Target, a TonB-dependent siderophore receptor from Pseudomonadota: MRSQGVEVDLAGSITDNLSVIASYGYTDAKVLEDPDYAGKPLPNVPKHTGSLFLTYDIHNIYNSNTLTVGGGGHAVSKRSGTNGADYYLQGYAVADVFAAYKMKLQYPVTLQVNVKNLFDKTYYTSSIGTNNLGNQIGDPREVQFTVKMDF

Starting design, a 91-residue minibinder: SAYVRLLKRRLRFLKRRMRRLARQPPEPLRDQGLYYTETFMREVAADLAQADPGGPDYMGEPEAFIAEVQAEAAELALANGTLVITASFPN

A model of the two together, with the target as the first chain:
């Protein structure tokens, strides 16, 4: 038996000011077999995963500066726990935002702020089994500051 | 198993995507694409570790790959005339 999946991504400009990056994954894993575990439910995999992020540019601030803002996130559908499928990990969606300001100084300088996991959502990225101490928790909210200089 | 093979294939796909994005200019949309790719790689690695507990260290190898590609991206940006400095503050 086999497991099959489809992965799609795209990136590009929707308009002169609006741009997108996105991904999507689909997984069909109904056909996993193990003779030693006859009658056991097959492990559920997340059928759907994806990300989406949009940016919008505001040009010509003080003649030459650009403000870019953006928002989006990533999401994963629910899945069963580890062996036996006696419980399910809930699906999750995590939101992110950023802003960046590019200035035409002697050298162009960009100041950027990213907020990852904007709502500080607690989520699990892997299966949780009975007495499983290897559970993987997703990252909490993180603020990131970036300076870029072109020369 | 078939599921482990699927996860390994997905990890290879994500690695190729990360290298492709890392070679692009350090623009905000590209940066976000890298972040989502890294995020999904870590999630697939965790799934691999759970699905194949007798296998190799699935958690360590993707972290080394991510660090390598991030370093290569920073070097390429600098070689192309862009200095990038980032500080992160987890909650």
């Amino acid at each position: 038996m086999r497991s099959q999946g489809v992965e799609v991504d795209l990136a590009g400009s929707i308009t002169d000011n609006l741009s997108v990056i996105a991904s999507y994954g689909y997984t069909d894993a109904k056909v996993l077999e193990d003779p030693d575990y006859a009658g056991k439910p097959l492990p559920n995999v997340p059928k759907h995963t994806g990300s989406l992020f949009l940016t919008y540019d505001i040009h010509n601030i003080y003649n030459s500066n650009t403000l870019t803002v953006g928002g989006g996130g990533h999401a994963v559908s629910k899945r069963s726990g580890t062996n036996g499928a006696d419980y399910y990990l809930q699906g999750y969606a995590v939101a992110d935002v950023f802003a960046a300001y590019k200035m035409k100084l002697q050298y162009p300088v960009t100041l950027q702020v990213n907020v990852k996991n904007l709502f500080d959502k607690t989520y699990y990225t892997s299966s949780i089994g009975t007495n499983n101490l290897g559970n993987q928790i997703g990252d909490p909210r993180e603020v990131q500051f970036t300076v870029k200089m072109d020369f | 198993s078939a599921y482990v093979r699927l996860l390994k294939r997905r990890l290879r796909f994500l690695k190729r995507r990360m290298r492709r994005l890392a070679r692009q200019p350090p623009e905000p949309l590209r940066d976000q694409g890298l972040y989502y790719t890294e995020t999904f790689m870590r999630e697939v690695a965790a799934d691999l570790a759970q699905a194949d507990p007798g296998g190799p260290d699935y958690m360590g190898e993707p972290e080394a790959f991510i660090a390598e590609v991030q370093a290569e991206a920073a070097e390429l940006a600098l070689a192309n005339g862009t200095l990038v400095i980032t500080a992160s503050f987890p909650n």

The site was a broad surface of target strands and neighboring loops, which the binder met with two helices and a strand. Helix 1 lay along the target's N-terminal stretch, including E7 and D9. Helix 2 crossed the sheet over target S51, F53, H74 and D96. The binder's C-terminal strand paired, backbone to backbone, with the target segment from R141 to F151.

All structures and binding changes described here were predicted by computation, and none was observed experimentally. Each mutant was built from the best design so far, called the parent, and compared with it.

## Mutant 1: P90Q

Engineered into the starting design, the P90Q substitution was predicted to preserve binding. Binder P90, near the end of the strand, only grazed target R141 and E142. The longer, more flexible glutamine rested against target P140 and E142 but formed no hydrogen bond, and the added contact brought no evident benefit. The parent was kept.

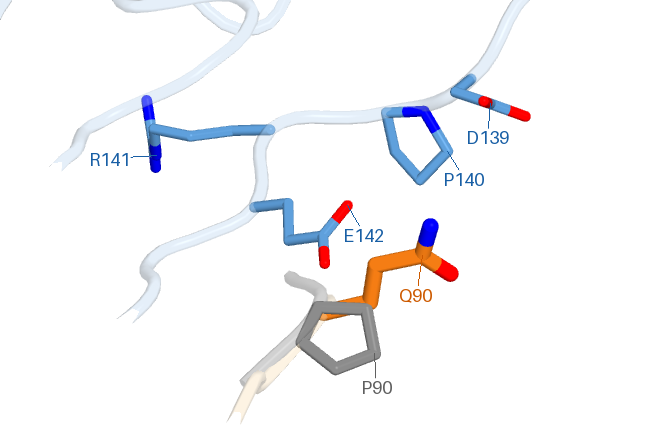
P90Q beside target D139, P140, R141 and E142, with the old side chain in gray, the new one in orange and the target's residues in blue. These views use one predicted model apiece and draw its polar contacts as dashes; the text goes by what most predictions agree on, which may be fewer bonds.

## Mutant 2: R9E/V84A/A87M

R9E/V84A/A87M gave no change in predicted binding. In helix 1, binder R9 had hydrogen-bonded to the backbone of target G5, whereas glutamate found no lasting partner. On the strand, the smaller A84 still touched target K148, and M87 retained the backbone hydrogen bond to target F145. The lost arginine bond seemed dispensable, at least in this combination. The parent stayed.

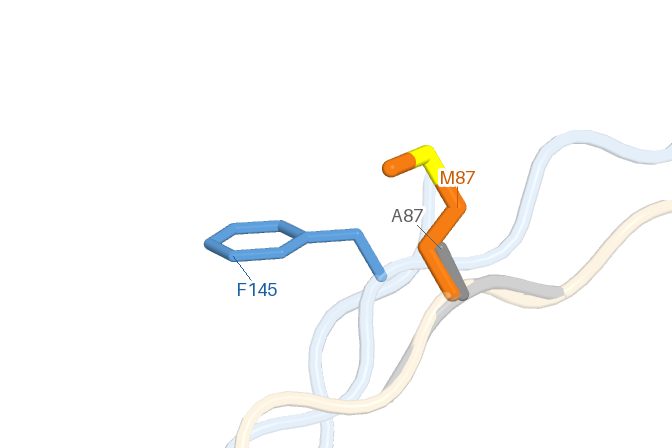
A87M next to target F145.

## Mutant 3: Y3F/R10L/V84L

With Y3F/R10L/V84L, the modelled complex seemed far more loosely bound, and the binder could not be placed reliably. In the parent, binder Y3 lay against target V45 and binder V84 against target K148. Binder R10 formed a salt bridge with target E7 and hydrogen bonds to target T27 and the Y26 backbone. Leucine can supply none of those polar bonds, making R10L the likeliest cause, though it was not tested alone. The mutant was dropped.

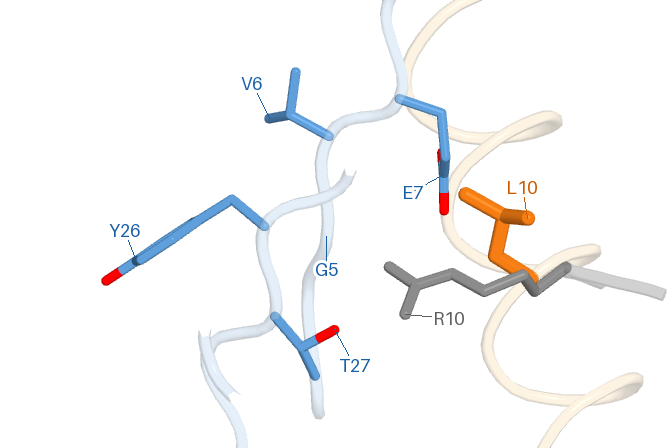
R10L laid onto the parent's pose, with target G5, V6, E7, Y26 and T27.

## Mutant 4: A2Y/Y3R/A87V

Introduced together, A2Y/Y3R/A87V left predicted binding about the same. At the start of helix 1, tyrosine turned the faint contact of A2 into packing against target M1, R2 and S3. Binder R3 still reached target V45, and also touched target P43 and hydrogen-bonded to its backbone. V87 kept the strand pairing. Elsewhere, binder D47 gained a hydrogen bond to target S126 while binder R10 lost its bond to target T27, so gains and losses may have balanced. The parent remained.

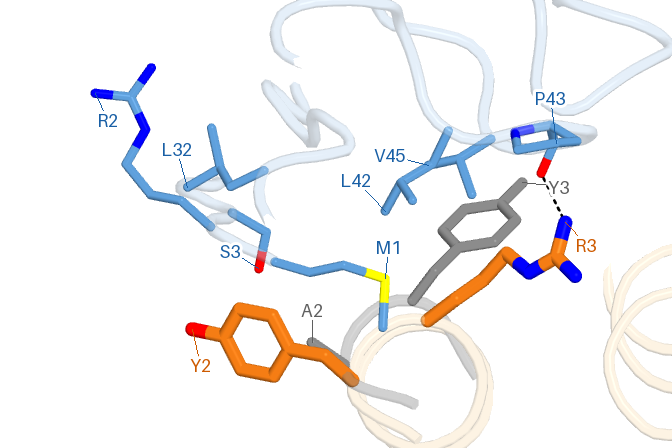
Y3R and A2Y among target M1, R2, S3, P43 and V45.

## Mutant 5: N91Q

N91Q made no appreciable difference to computed binding. Binder N91, the last residue, had hydrogen-bonded to target D120 and touched target P140. Glutamine, one methylene longer, gave up both but kept its packing and backbone bond with target R141. The D120 bond therefore appeared to contribute little, and the parent was unchanged.

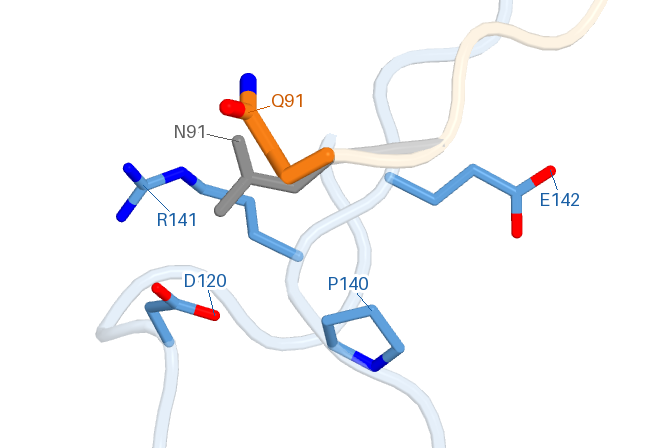
N91Q near target D120, P140, R141 and E142.

## Mutant 6: A87L

With A87L, the complex seemed just as tightly bound in the model. Like methionine and valine before it, leucine maintained the backbone hydrogen bond to target F145 and added no side-chain contact. Strand pairing uses main-chain atoms, which probably explains why such different side chains were interchangeable here. The substitution was not kept.

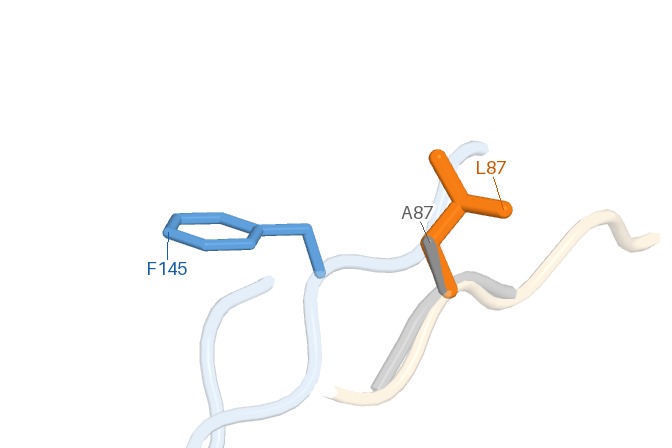
A87L next to target F145.

## Mutant 7: E27N

Placed in the loop before helix 2, E27N was predicted to preserve binding. Both glutamate and asparagine merely brushed target K148, so removing the negative charge broke no salt bridge. Binder P26 lost its backbone hydrogen bond to that lysine, while binder L21 gained contact with target I21. The parent stood.

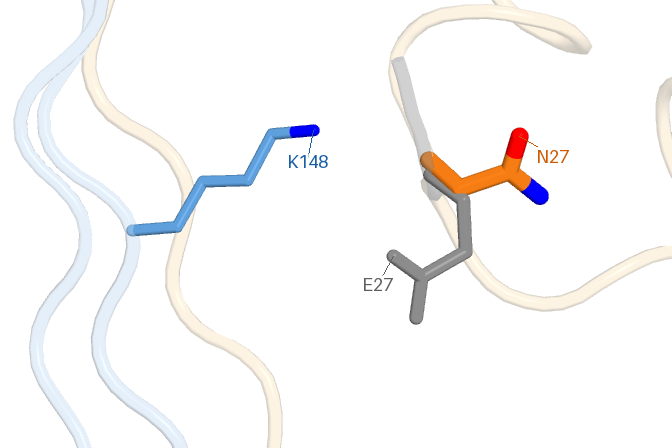
E27N near target K148.

## Mutant 8: Y3F

Y3F alone gave no change in predicted binding. Without the hydroxyl, the ring still met target V45 and also reached target V31 and P43, nonpolar neighbors that suit phenylalanine. The parent was retained, but this result suggested that the large loss in mutant 3 came from R10L, V84L or their combination with Y3F.

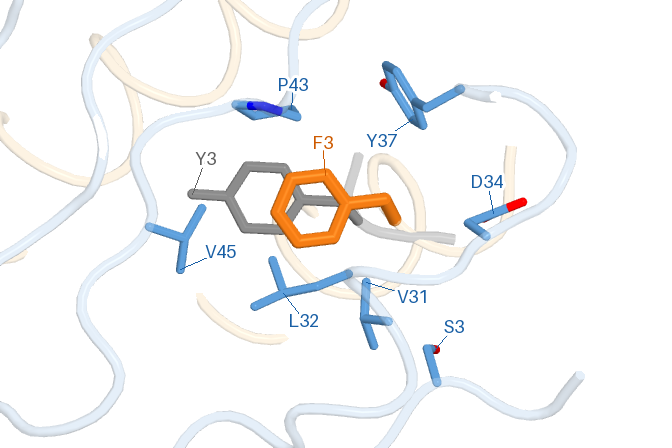
Y3F among target V31, Y37, P43 and V45.

## Mutant 9: Y35K/L83K/F89I

With Y35K/L83K/F89I, the predicted complex seemed more loosely bound. In helix 2, binder Y35 had leaned on target K116, whereas lysine hydrogen-bonded to target Q144 instead. On the strand, K83 kept its backbone bond to target M149 and added contact with target F151. I89 still paired with target V143 and touched target F145. With the pairing intact, the loss of aromatic surface at binder position 35 or 89 was a plausible cause, but no substitution was isolated. The mutant was discarded.

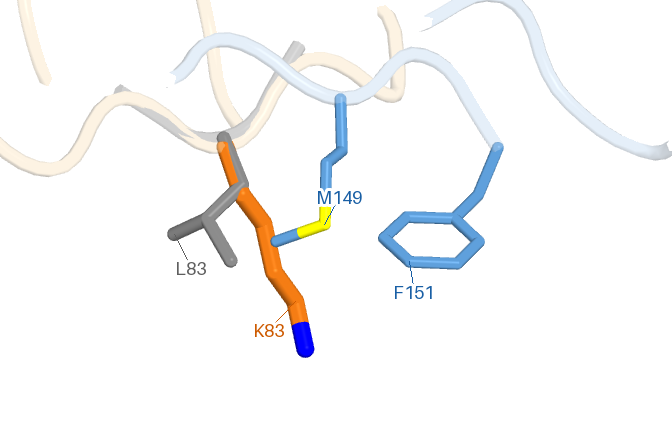
L83K beside target M149 and F151.

## Mutant 10: D31Y

Engineered into the parent, D31Y loosened predicted binding. Binder D31, in helix 2, had formed a salt bridge with target K148. Tyrosine instead lay against target N114 and hydrogen-bonded to target Q144. These neutral contacts apparently could not replace the charge pair, suggesting that an acid suited this position better. D31 was retained.

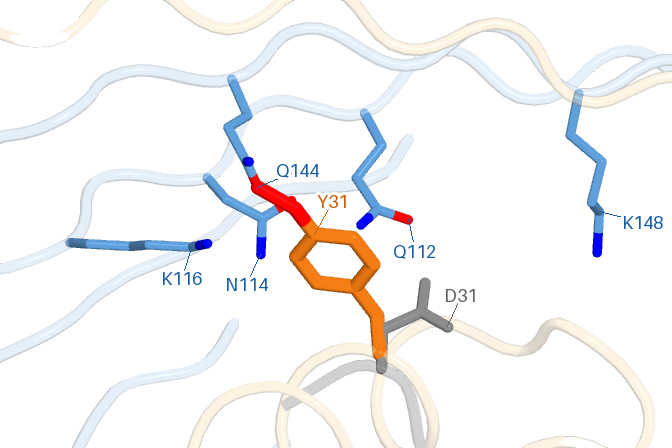
D31Y with target Q112, N114, K116, Q144 and K148.

## Mutant 11: S88R

S88R gave a better predicted binder. On the strand, binder S88 had hydrogen-bonded to target E142 and Q144. Arginine laid its long side chain against both and formed a salt bridge with E142. Pairing a positive charge with that glutamate probably outweighed the lost serine bonds. This mutant became the parent.

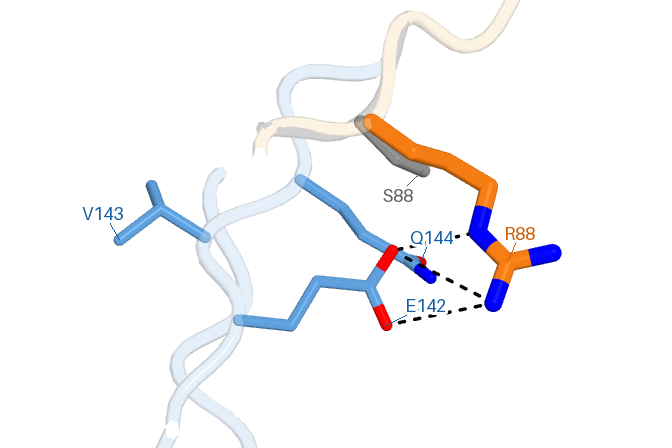
S88R alongside target E142, V143 and Q144.

## Mutant 12: L29Q/E43M/N91D

With L29Q/E43M/N91D, the complex seemed more loosely bound in the prediction. Binder L29, in helix 2, had covered target S19, V20, I21, F53 and T55. Glutamine hydrogen-bonded to T55 but lost V20 and F53, a seemingly poor trade on a largely nonpolar patch. Binder M43 gave up the glutamate's hydrogen bond to target Y92 and touched target V76 and T125. Binder D91 gained a salt bridge with target R141 but brought a like charge close to target D120. Any of these could have contributed, and the S88R parent stayed.

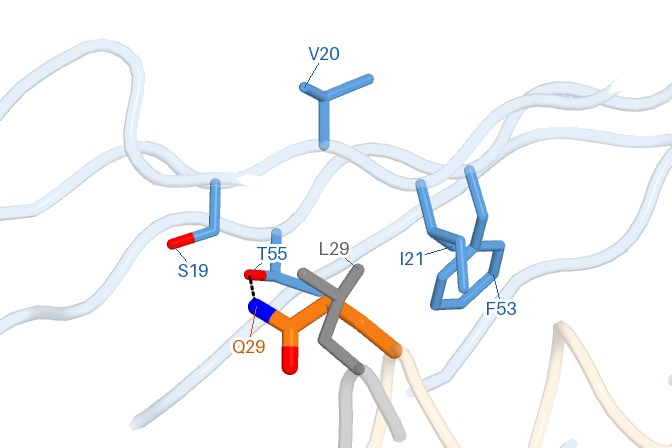
L29Q over target S19, V20, I21, F53 and T55.

## Mutant 13: Y36S

The Y36S substitution was computed to loosen binding. Binder Y36, in the middle of helix 2, had spread across target S51, F53, G73 and H74, hydrogen-bonding to the G73 backbone and to target D96. Serine reached only F53, and nearby binder T39 lost contact with target H74. Serine also has a hydroxyl, but it evidently lacked the ring needed to fill the space and reach those partners. Y36 was kept.

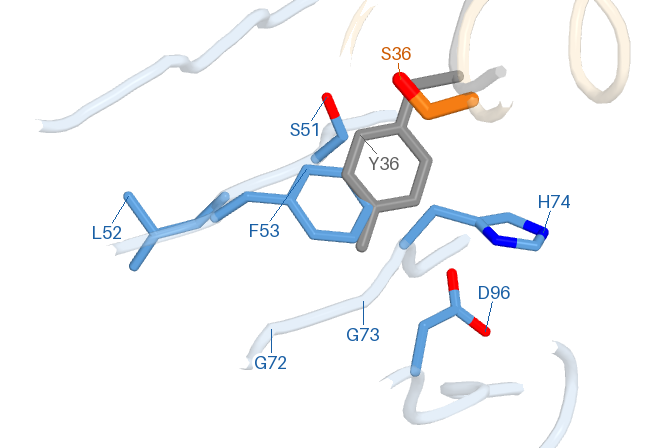
Y36S with target S51, F53, G73, H74 and D96.

## Mutant 14: L6E/E43K/P90L

L6E/E43K/P90L gave a worse predicted binder. In helix 1, binder L6 had rested on target G5 and T27, whereas glutamate touched target S3 and sat close to the negative target E7. Binder K43 lost the glutamate's contacts with target Y92 and T125 and approached the positive target R79. Binder L90 added contact with target E142. Repulsion between like charges was a reasonable explanation, though the effects could not be separated. The parent remained.

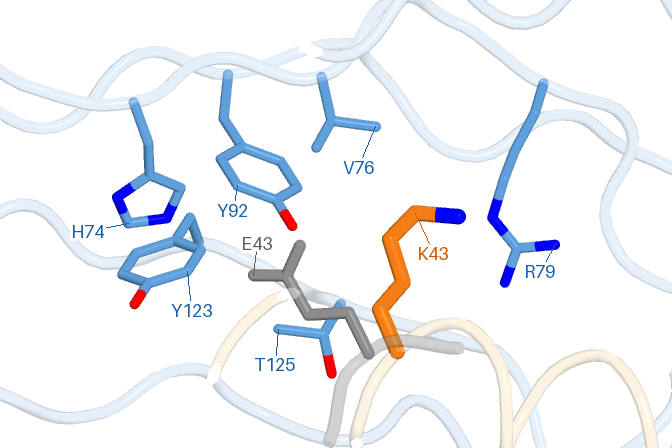
E43K near target H74, R79, Y92 and T125.

## Mutant 15: F13Y/E43D/A87R

With F13Y/E43D/A87R, the modelled complex seemed more tightly bound. In helix 1, Y13 kept the ring's contact with target E7 and added hydrogen bonds to the side chain and backbone of target D9, while binder R17 lost its salt bridge to D9. The shorter binder D43 stayed negative but hardly reached target Y92 and T125. Binder R87 kept the backbone bond to target F145. The tyrosine hydroxyl offered the most visible explanation, but no mutant tested it alone. All three substitutions entered the new parent, joining S88R.

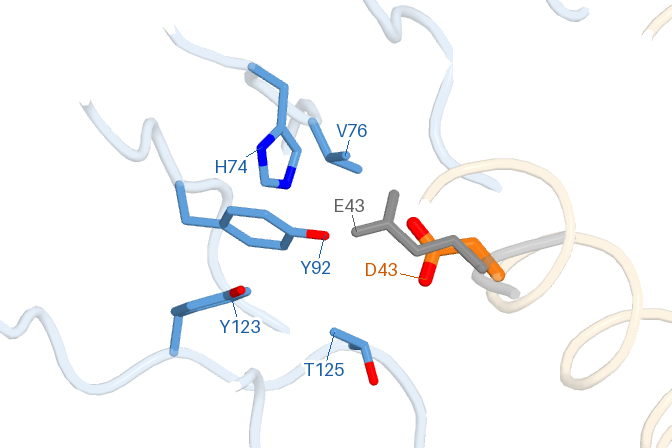
E43D near target H74, V76, Y92 and T125.

## Mutant 16: R17M/F40M/Q50L

Engineered into this parent, R17M/F40M/Q50L greatly loosened predicted binding. Binder M17 still touched target D9, though without a complementary charge. In helix 2, binder F40 had sat on target G50, S51 and H74, and methionine left that patch for target S23. Binder L50 traded the glutamine's hydrogen bond to the target S127 backbone for contact with target N44. The binder's N-terminus also lost its bonds to target D34 and D36. Removing the flat F40 ring may have unseated the helix, but the blame could not be assigned to it alone. The mutant was dropped.

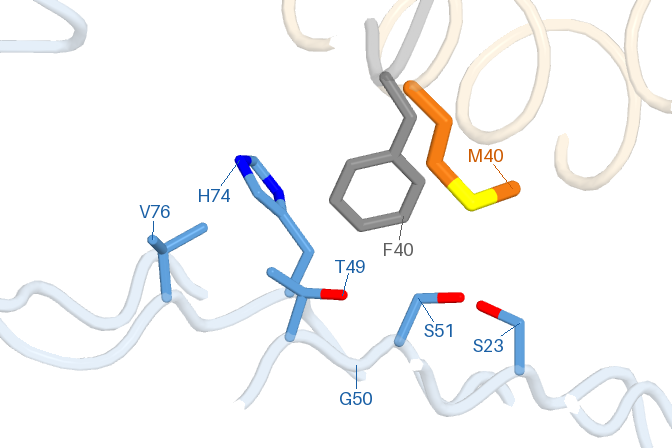
F40M with target S23, G50, S51 and H74.

## Mutant 17: P90R

P90R gave no change in predicted binding. Where proline had made only glancing contact, arginine lay against target D139, P140 and E142 and formed salt bridges with both acids. The contacts did not explain why this brought no gain, although E142 already had a partner in binder R88. The parent was kept.

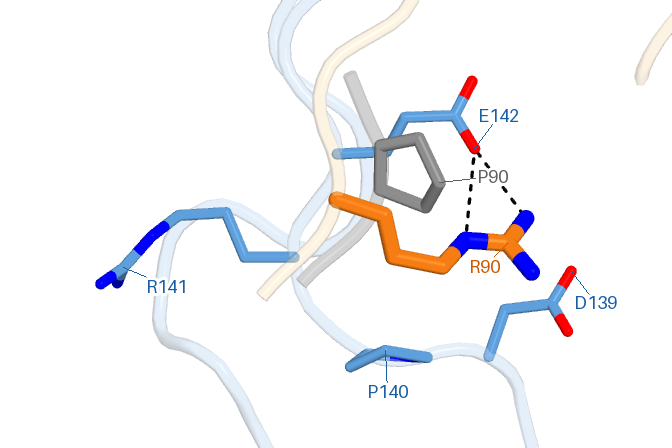
P90R beside target D139, P140, R141 and E142.

## What the predictions favored

The best design overall was mutant 15, which carried F13Y/E43D/A87R/S88R. Its interface was modelled with confidence, and it was predicted to bind better than the starting design.

Final sequence: SAYVRLLKRRLRYLKRRMRRLARQPPEPLRDQGLYYTETFMRDVAADLAQADPGGPDYMGEPEAFIAEVQAEAAELALANGTLVITRRFPN

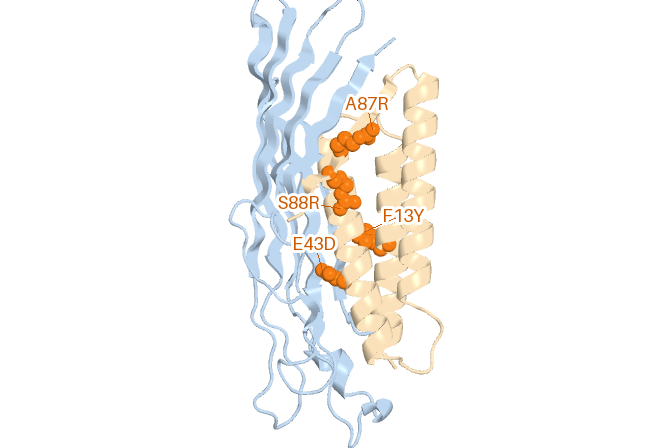
The whole final complex, with the target in pale blue, the binder in pale orange and the side chains that differ from the start as orange spheres.

The clearest preferences came from single substitutions. The predictions favored a large aromatic with a hydroxyl at binder position 36, reaching target G73 and D96, an acid at 31 facing target K148, and arginine at 88 facing target E142.

Combined substitutions gave more tentative support to arginine at binder position 10 and tyrosine at 13, against target E7 and D9. They likewise favored leucine at 29 over target I21 and F53, phenylalanine at 40 over target G50 and H74, and an acid at 43, on the side of target R79. The binder strand paired through its backbone and accepted varied side chains at 87, while binder positions 3, 27 and 90 also tolerated change.

The predictions argued against shrinking the aromatics of helix 2, removing the charged partners of target E7 and K148, or placing like charges beside target E7, R79 or D120. Extra contacts at the ends of the binder, even salt bridges, were not enough by themselves to improve predicted binding.